Researcher: The target is a site-specific integrase from Actinomycetes, possibly one domain of it: MHDKRDEAVQVLIEEFLTSRATRKPSPHTQAAYRRDLVAVAALAAELATPPLPLDALSIEALSPRLMRAAFARFAADRAAASVGRAWSTWNGFFSFLVAEQVVAGNPMPAVGRPRAPLPVPKPLRGEDTPERL

The starting antibody Fv is: VH: DVQLQESGPSLVKPSQTLSLTCSVTGDTRRVRLLSWIRKFPGNRLEYMGFVFYSGSTFYNPSLKSRISITRDTSKNQYYLDLNSVTTEDTATYYCANRLLEYWGQGTLVTVSA VL: DIVLTQSPATLSVTPGNSVSLSCRASQSVDTVLHWYQQKSHESPRLLIKYATYRVSGIPSRFSGSGSGTDFTLSINSVETEDFGMYFCQQSYDLPFTFGGGTKLEIK

Co-folded model of the target and the binder:
């Protein structure tokens, strides 16, 4: 099949959400999926070369490089748990697209799941810190 | 550039199974989710259900498990079966893509003794 | 099921005048609401997707607005070819549903 100019990311997001709706998730859960998909897609559209309005962003534009950039920006002011949920939602979205033969592969493993900074154990501090501490 | 066309009988007797085919031509990859919709006398539209390319389906609960939607990927054909029909199933039946942007011409099915 | 209520049921208008058609949802559908035209003996034709986006090839006299529960289709300077039925449809939640329609007829 030739170039599919109508393969807009927004349309594919709604197809994915339709697929998830058959599992009868709560309206809150579906709204959260939509919010995470749209938020990262909007950042990808802003970071595309040239920048695009979201409704013009095609699925072919979502390379691993662009997805890494979009997730890095999405993560800049959000908690790690929120970024992890968005990553899982996007991974599910691309898995759906692979299963429906829209794309050949899922780029999300190349993006990498964001990790919370490891807590640094605070030693007992100061000049009084025991040698063993 | 996608075309959809419904085919099947125009008259079905009560208690029989209504069986329709939707044939898709042109850019068939644009039909990843195929929907069936019907329009009753009096202009009421009802979304009946869909099938994804993968074979996953949704059926409107209003049809109470009487409905089956299937596909044959080698023929680019989609099928609607509606079991145990009554005169209240008399309607024009359409197939359409997911966003309902591309519609078939519609086929009137009358359920009558 | 999300109920879509369209009003008025019938709208009589002289060509050249402008009209607004209303669609109200029983619960929020965000912007996932679409508008169709259906003329006699034709299949439905998509006019507006996602509340406000006019489909390619649809005349600019058609426009949509709204979000949440209240939506409007506006037709500026109605032409004789515009007469027919208009339906709203939501694809926010399953089952997808249609409004009861507004008949636009010549005054």

Modeller: Every structure and binding outcome here is a computed prediction, and none is measured in an assay.

Researcher: With each chain numbered sequentially, what does heavy-chain D27A in CDR-H1 do?

Modeller: It is predicted to leave binding about the same. Neither aspartate nor alanine holds a steady contact with the target, so the lost charge seems to matter little. Elsewhere, heavy-chain E101 comes close to the like-charged target D6, at no evident net cost. The starting design remains the parent.

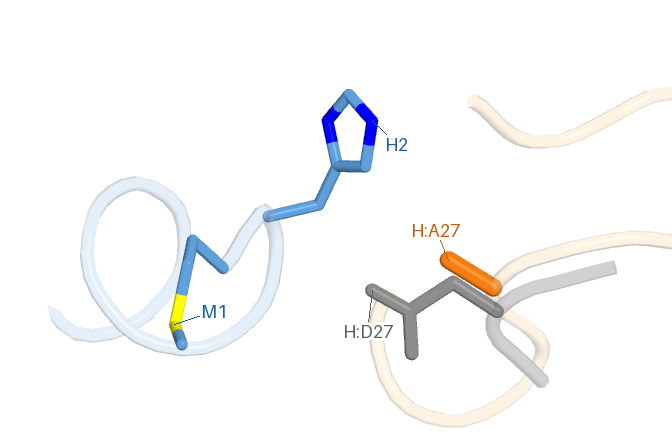
Heavy-chain D27A is shown with the old side chain in gray, the new one in orange, and target M1 and H2 in blue. In every panel, a dashed line is a polar contact in that particular model; the text counts only contacts that most of the models share.

Researcher: What about heavy-chain F52V in CDR-H2, together with light-chain S91Q in CDR-L3?

Modeller: The pair is predicted to impair binding severely. In the parent, heavy-chain F52 rests against target S19, F96 and E100, while light-chain S91 only grazes target E14. The variant has no reliable bound arrangement. Valine may be too small to replace the ring, or glutamine too long for the serine's space, but their effects cannot be separated. Neither is kept.

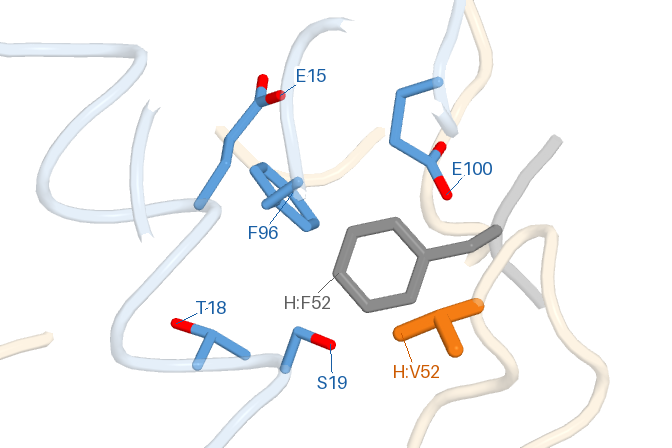
Heavy-chain F52V is shown with target E15, T18, S19, F96 and E100.

Researcher: And light-chain V32I, in CDR-L1?

Modeller: Predicted binding hardly changes. Valine brushes target E14 and R34, and isoleucine does the same, so the extra carbon appears to add nothing useful. The parent keeps valine.

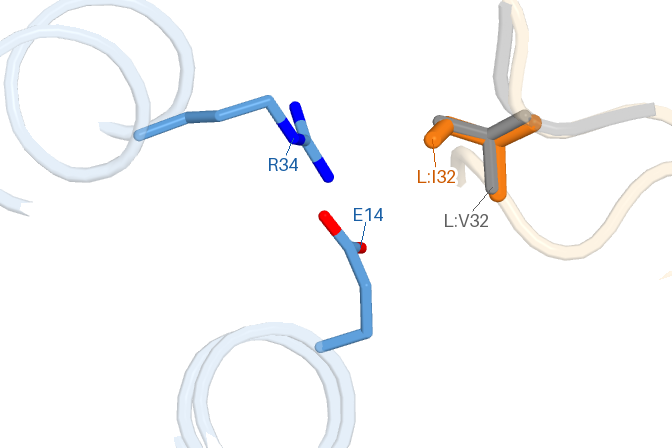
Light-chain V32I appears beside target E14 and R34.

Researcher: How does a variant with heavy-chain F50Y and Y53H, both in CDR-H2, fare?

Modeller: It is predicted to impair binding greatly and is dropped. Heavy-chain F50 lies against target T18 and T22. Heavy-chain Y53 contacts target E100 and Q101, hydrogen bonding to Q101 and, through its backbone, to E100. The variant cannot be placed with confidence. The added hydroxyl might crowd the threonines, or the smaller histidine might fit poorly, but neither mutation can be blamed alone.

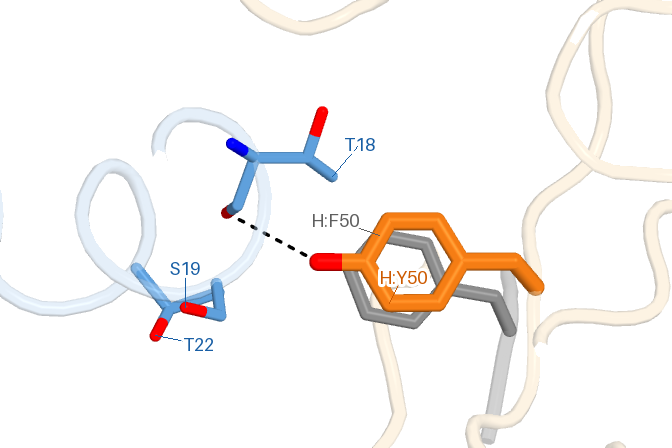
Heavy-chain F50Y is drawn with target T18, S19 and T22.

Researcher: What happens with light-chain V32A in CDR-L1 plus light-chain F96L in CDR-L3?

Modeller: A large loss of binding is predicted. The parent's valine skims target E14 and R34, and its phenylalanine sits against target T18. Both replacements are smaller and could leave gaps, though with no dependable pose for the variant, the share of each is unknown. The parent stands.

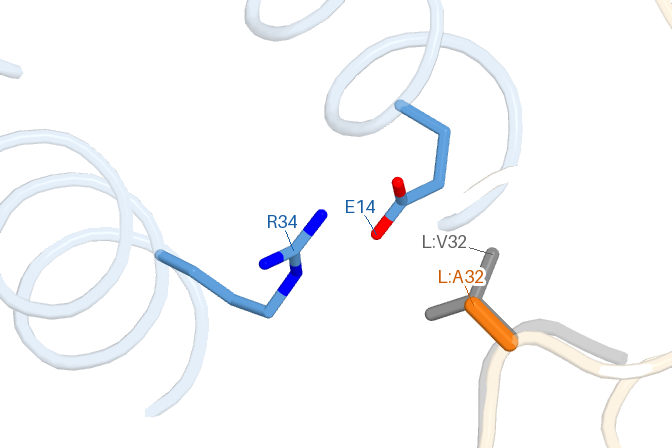
Light-chain V32A is shown near target E14 and R34, with the variant laid onto the parent's pose.

Researcher: What does heavy-chain F52R do by itself?

Modeller: It is predicted to impair binding sharply. The ring's contacts with target S19, F96 and E100 give way to a complex with no settled geometry. Arginine might seem a natural partner for E100, but this site probably needs a flat, nonpolar ring more than a complementary charge. Phenylalanine stays.

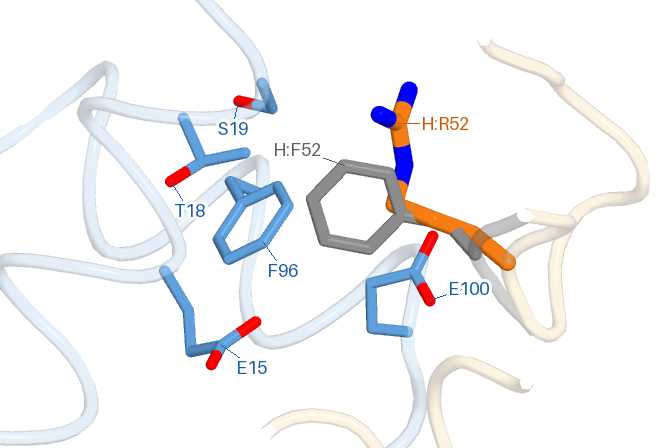
Heavy-chain F52R appears among target E15, T18, S19, F96 and E100.

Researcher: And light-chain Y92T, in CDR-L3?

Modeller: This mutation is predicted to impair binding. Tyrosine leans on target R34, whereas threonine makes no lasting contact. An aromatic ring offers arginine a broad face, and threonine is probably too short to reach. The parent keeps tyrosine.

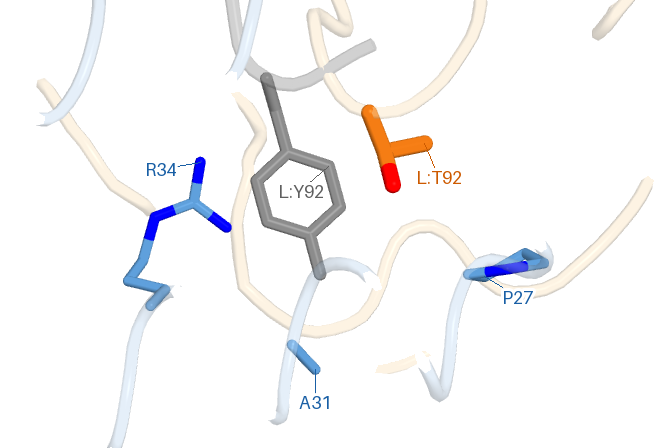
Light-chain Y92T is shown with target P27, A31 and R34.

Researcher: What comes of heavy-chain T28S, in CDR-H1?

Modeller: No real change in binding is predicted. Neither residue engages the target steadily, so removing the methyl group seems to cost nothing at the interface. The mutation is not carried forward.

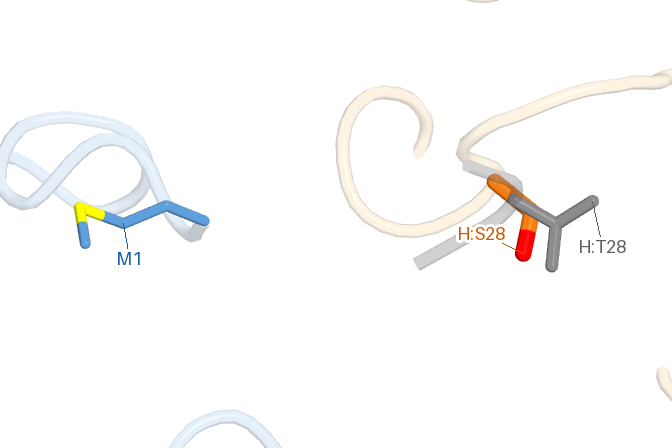
Heavy-chain T28S is drawn with target M1.

Researcher: How about light-chain Y53D, in CDR-L2?

Modeller: Binding is predicted to stay level with the parent's. Tyrosine touches target D55, and aspartate loses that contact, which suggests it contributes little. Meanwhile, heavy-chain R32 trades its salt bridge with target E7 for a hydrogen bond to the backbone of target D6. The parent is unchanged.

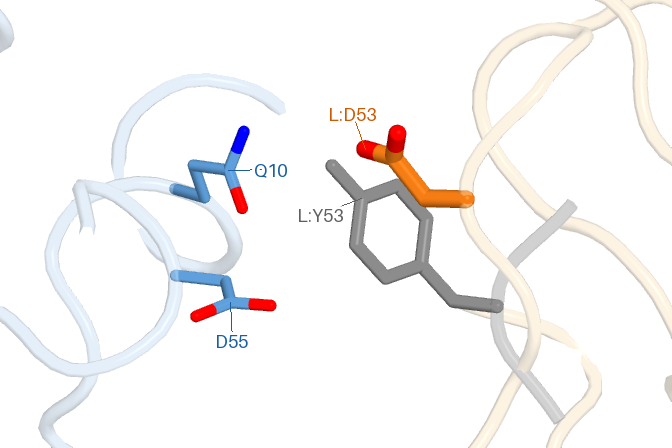
Light-chain Y53D appears with target Q10 and D55.

Researcher: What is the effect of heavy-chain R32Q, in CDR-H1?

Modeller: It is predicted to impair binding drastically. Arginine forms salt bridges with target E7 and E15 and lies against V102, while the glutamine variant finds no convincing placement. A shorter, neutral side chain cannot make those bridges, so this acidic patch likely depends on arginine's charge and reach. Arginine is retained.

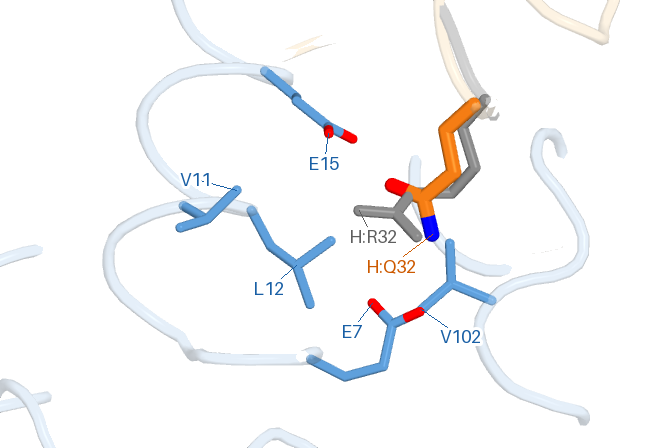
Heavy-chain R32Q is shown with target E7, V11, L12, E15 and V102, with the variant laid onto the parent's pose.

Researcher: What about heavy-chain Y53L in CDR-H2, with light-chain K49Y in the framework?

Modeller: Together they are predicted to improve binding, and this variant becomes the parent. Leucine loses the hydrogen bond to target Q101, but keeps the backbone hydrogen bond to E100 and the packing against both. Light-chain K49 has no stable contact, whereas the tyrosine settles against target R5, as heavy-chain L99 and E101 now do. Heavy-chain R32 again swaps its bridge to target E7 for a bond to the D6 backbone. Replacing a positive charge with a ring plausibly suits R5, but the gain belongs to the pair.

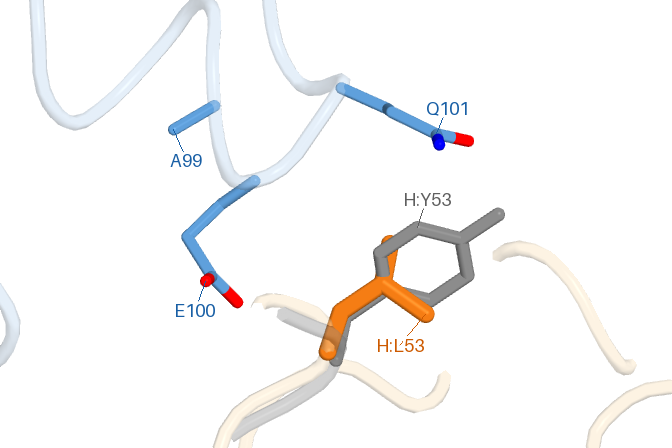
Heavy-chain Y53L is drawn beside target A99, E100 and Q101.

Researcher: On that parent, what does light-chain L94F in CDR-L3 do?

Modeller: Predicted binding falls steeply. Leucine fits against A21 and T22 on a target helix, and with phenylalanine no trustworthy pose emerges. The larger, more rigid ring may lack room there. Leucine stays.

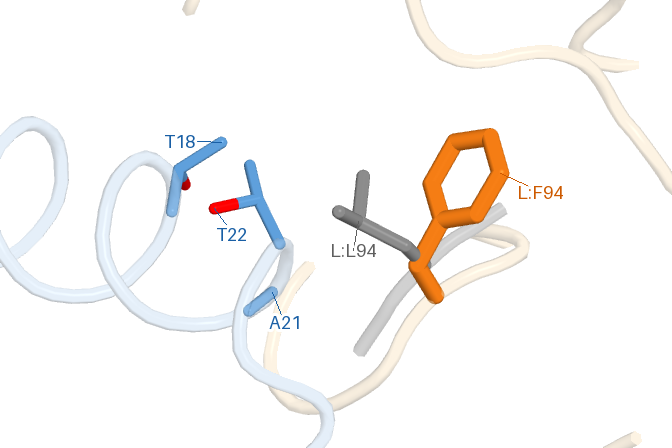
Light-chain L94F is shown with target T18, A21 and T22.

Researcher: And light-chain Y49P, in the framework?

Modeller: Proline is predicted to impair binding. The tyrosine's contact with target R5 disappears without replacement, and light-chain V55 loses touch with R5 too. This supports a role for the ring, although proline may also distort the local backbone. Tyrosine is kept.

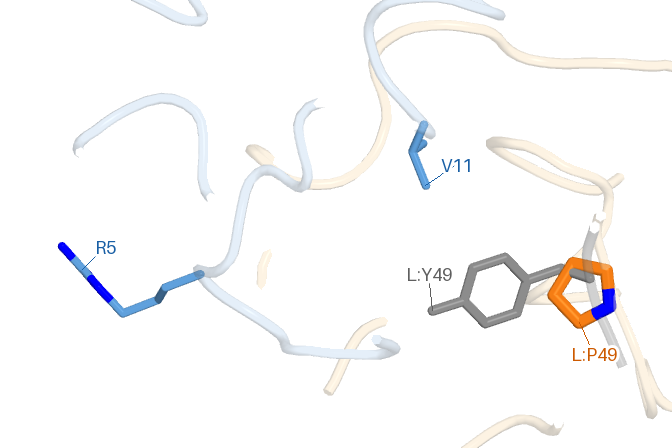
Light-chain Y49P appears with target R5 and V11.

Researcher: How does heavy-chain E101R, in CDR-H3, turn out?

Modeller: The charge reversal is predicted to impair binding. In the parent, glutamate lies against target R5 and forms a salt bridge with it. Arginine pairs with target D3 instead, and light-chain V55 loses its R5 contact. The new bridge apparently does not repay the disruption around R5, so glutamate remains.

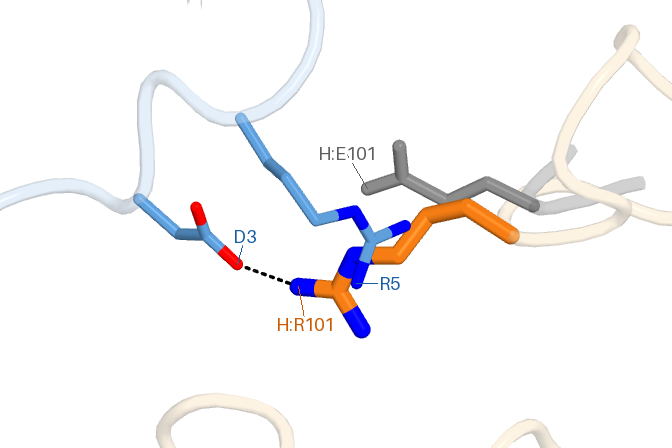
Heavy-chain E101R is drawn with target D3 and R5.

Researcher: What about heavy-chain R98N, in the same loop?

Modeller: It is predicted to improve binding and joins the parent. Arginine contacts target D6 and E15, with a salt bridge to E15, while asparagine only brushes them. Heavy-chain R32 gains packing against target D6. The contacts do not readily explain a gain from losing a salt bridge, though the two arginines may compete for the same acidic patch.

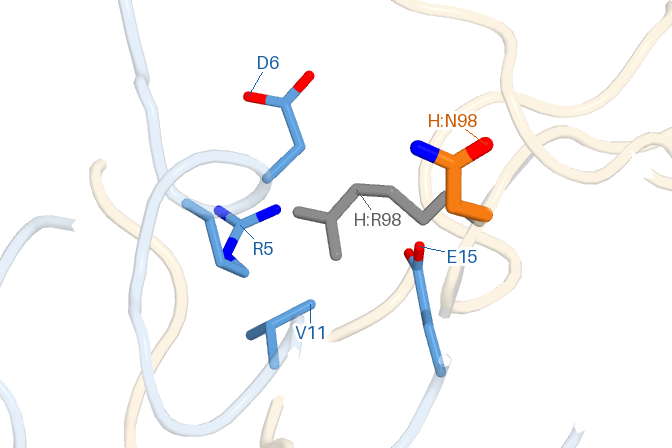
Heavy-chain R98N is shown among target R5, D6, V11 and E15.

Researcher: And heavy-chain S56I, in CDR-H2?

Modeller: Isoleucine is predicted to improve binding and is carried forward. Serine has no consistent contact, but isoleucine reaches target T22, plausibly covering its methyl group with nonpolar surface. Heavy-chain F52 also gains contact with target E15, and heavy-chain S54 with target A99, while heavy-chain R32 loses a salt bridge with target D6.

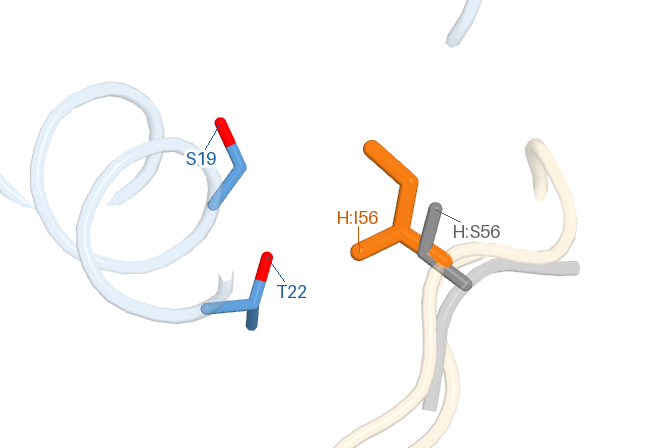
Heavy-chain S56I appears beside target S19 and T22.

Researcher: Which design is best overall?

Modeller: The one carrying heavy-chain Y53L, S56I and R98N with light-chain K49Y. It is predicted to bind far better than the start, and its interface is modelled with confidence. Its sequence is: VH: DVQLQESGPSLVKPSQTLSLTCSVTGDTRRVRLLSWIRKFPGNRLEYMGFVFLSGITFYNPSLKSRISITRDTSKNQYYLDLNSVTTEDTATYYCANNLLEYWGQGTLVTVSA VL: DIVLTQSPATLSVTPGNSVSLSCRASQSVDTVLHWYQQKSHESPRLLIYYATYRVSGIPSRFSGSGSGTDFTLSINSVETEDFGMYFCQQSYDLPFTFGGGTKLEIK

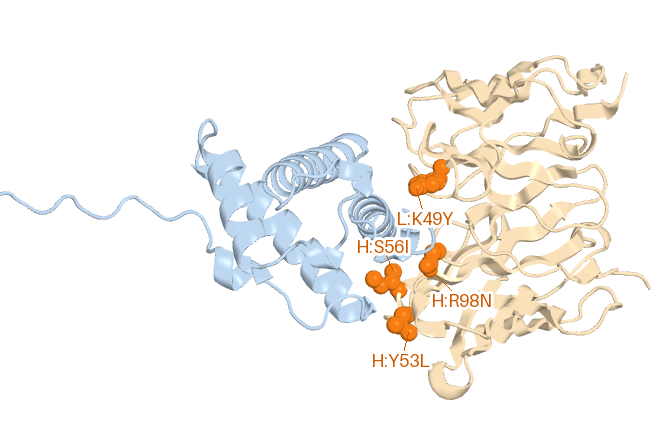
The whole final complex is shown with the target in pale blue, the binder in pale orange, and side chains that differ from the start as orange spheres.

Researcher: What does this target want from a binder?

Modeller: The predictions favor nonpolar side chains of well-matched size along the target helix bearing T18, A21 and T22. These are phenylalanine at heavy-chain 52, isoleucine at heavy-chain 56 and leucine at light-chain 94. Heavy-chain F50 and light-chain F96 line that surface too, though their evidence comes only from paired mutations.

Target arginines appear to suit aromatic partners, light-chain Y92 for R34 and light-chain Y49 for R5, with heavy-chain E101 supplying R5's countercharge. Near target D6 and E15, the predictions favor arginine at heavy-chain 32 but neutral asparagine at heavy-chain 98. Heavy-chain L53 and S54 hold target E100 through backbone hydrogen bonds.

They disfavor arginine at heavy-chain 52 or 101, glutamine at heavy-chain 32, a bulky ring at light-chain 94, and losing the tyrosine at light-chain 49 or 92. Although much of this site is acidic, positive charge is predicted to help only where it is well placed.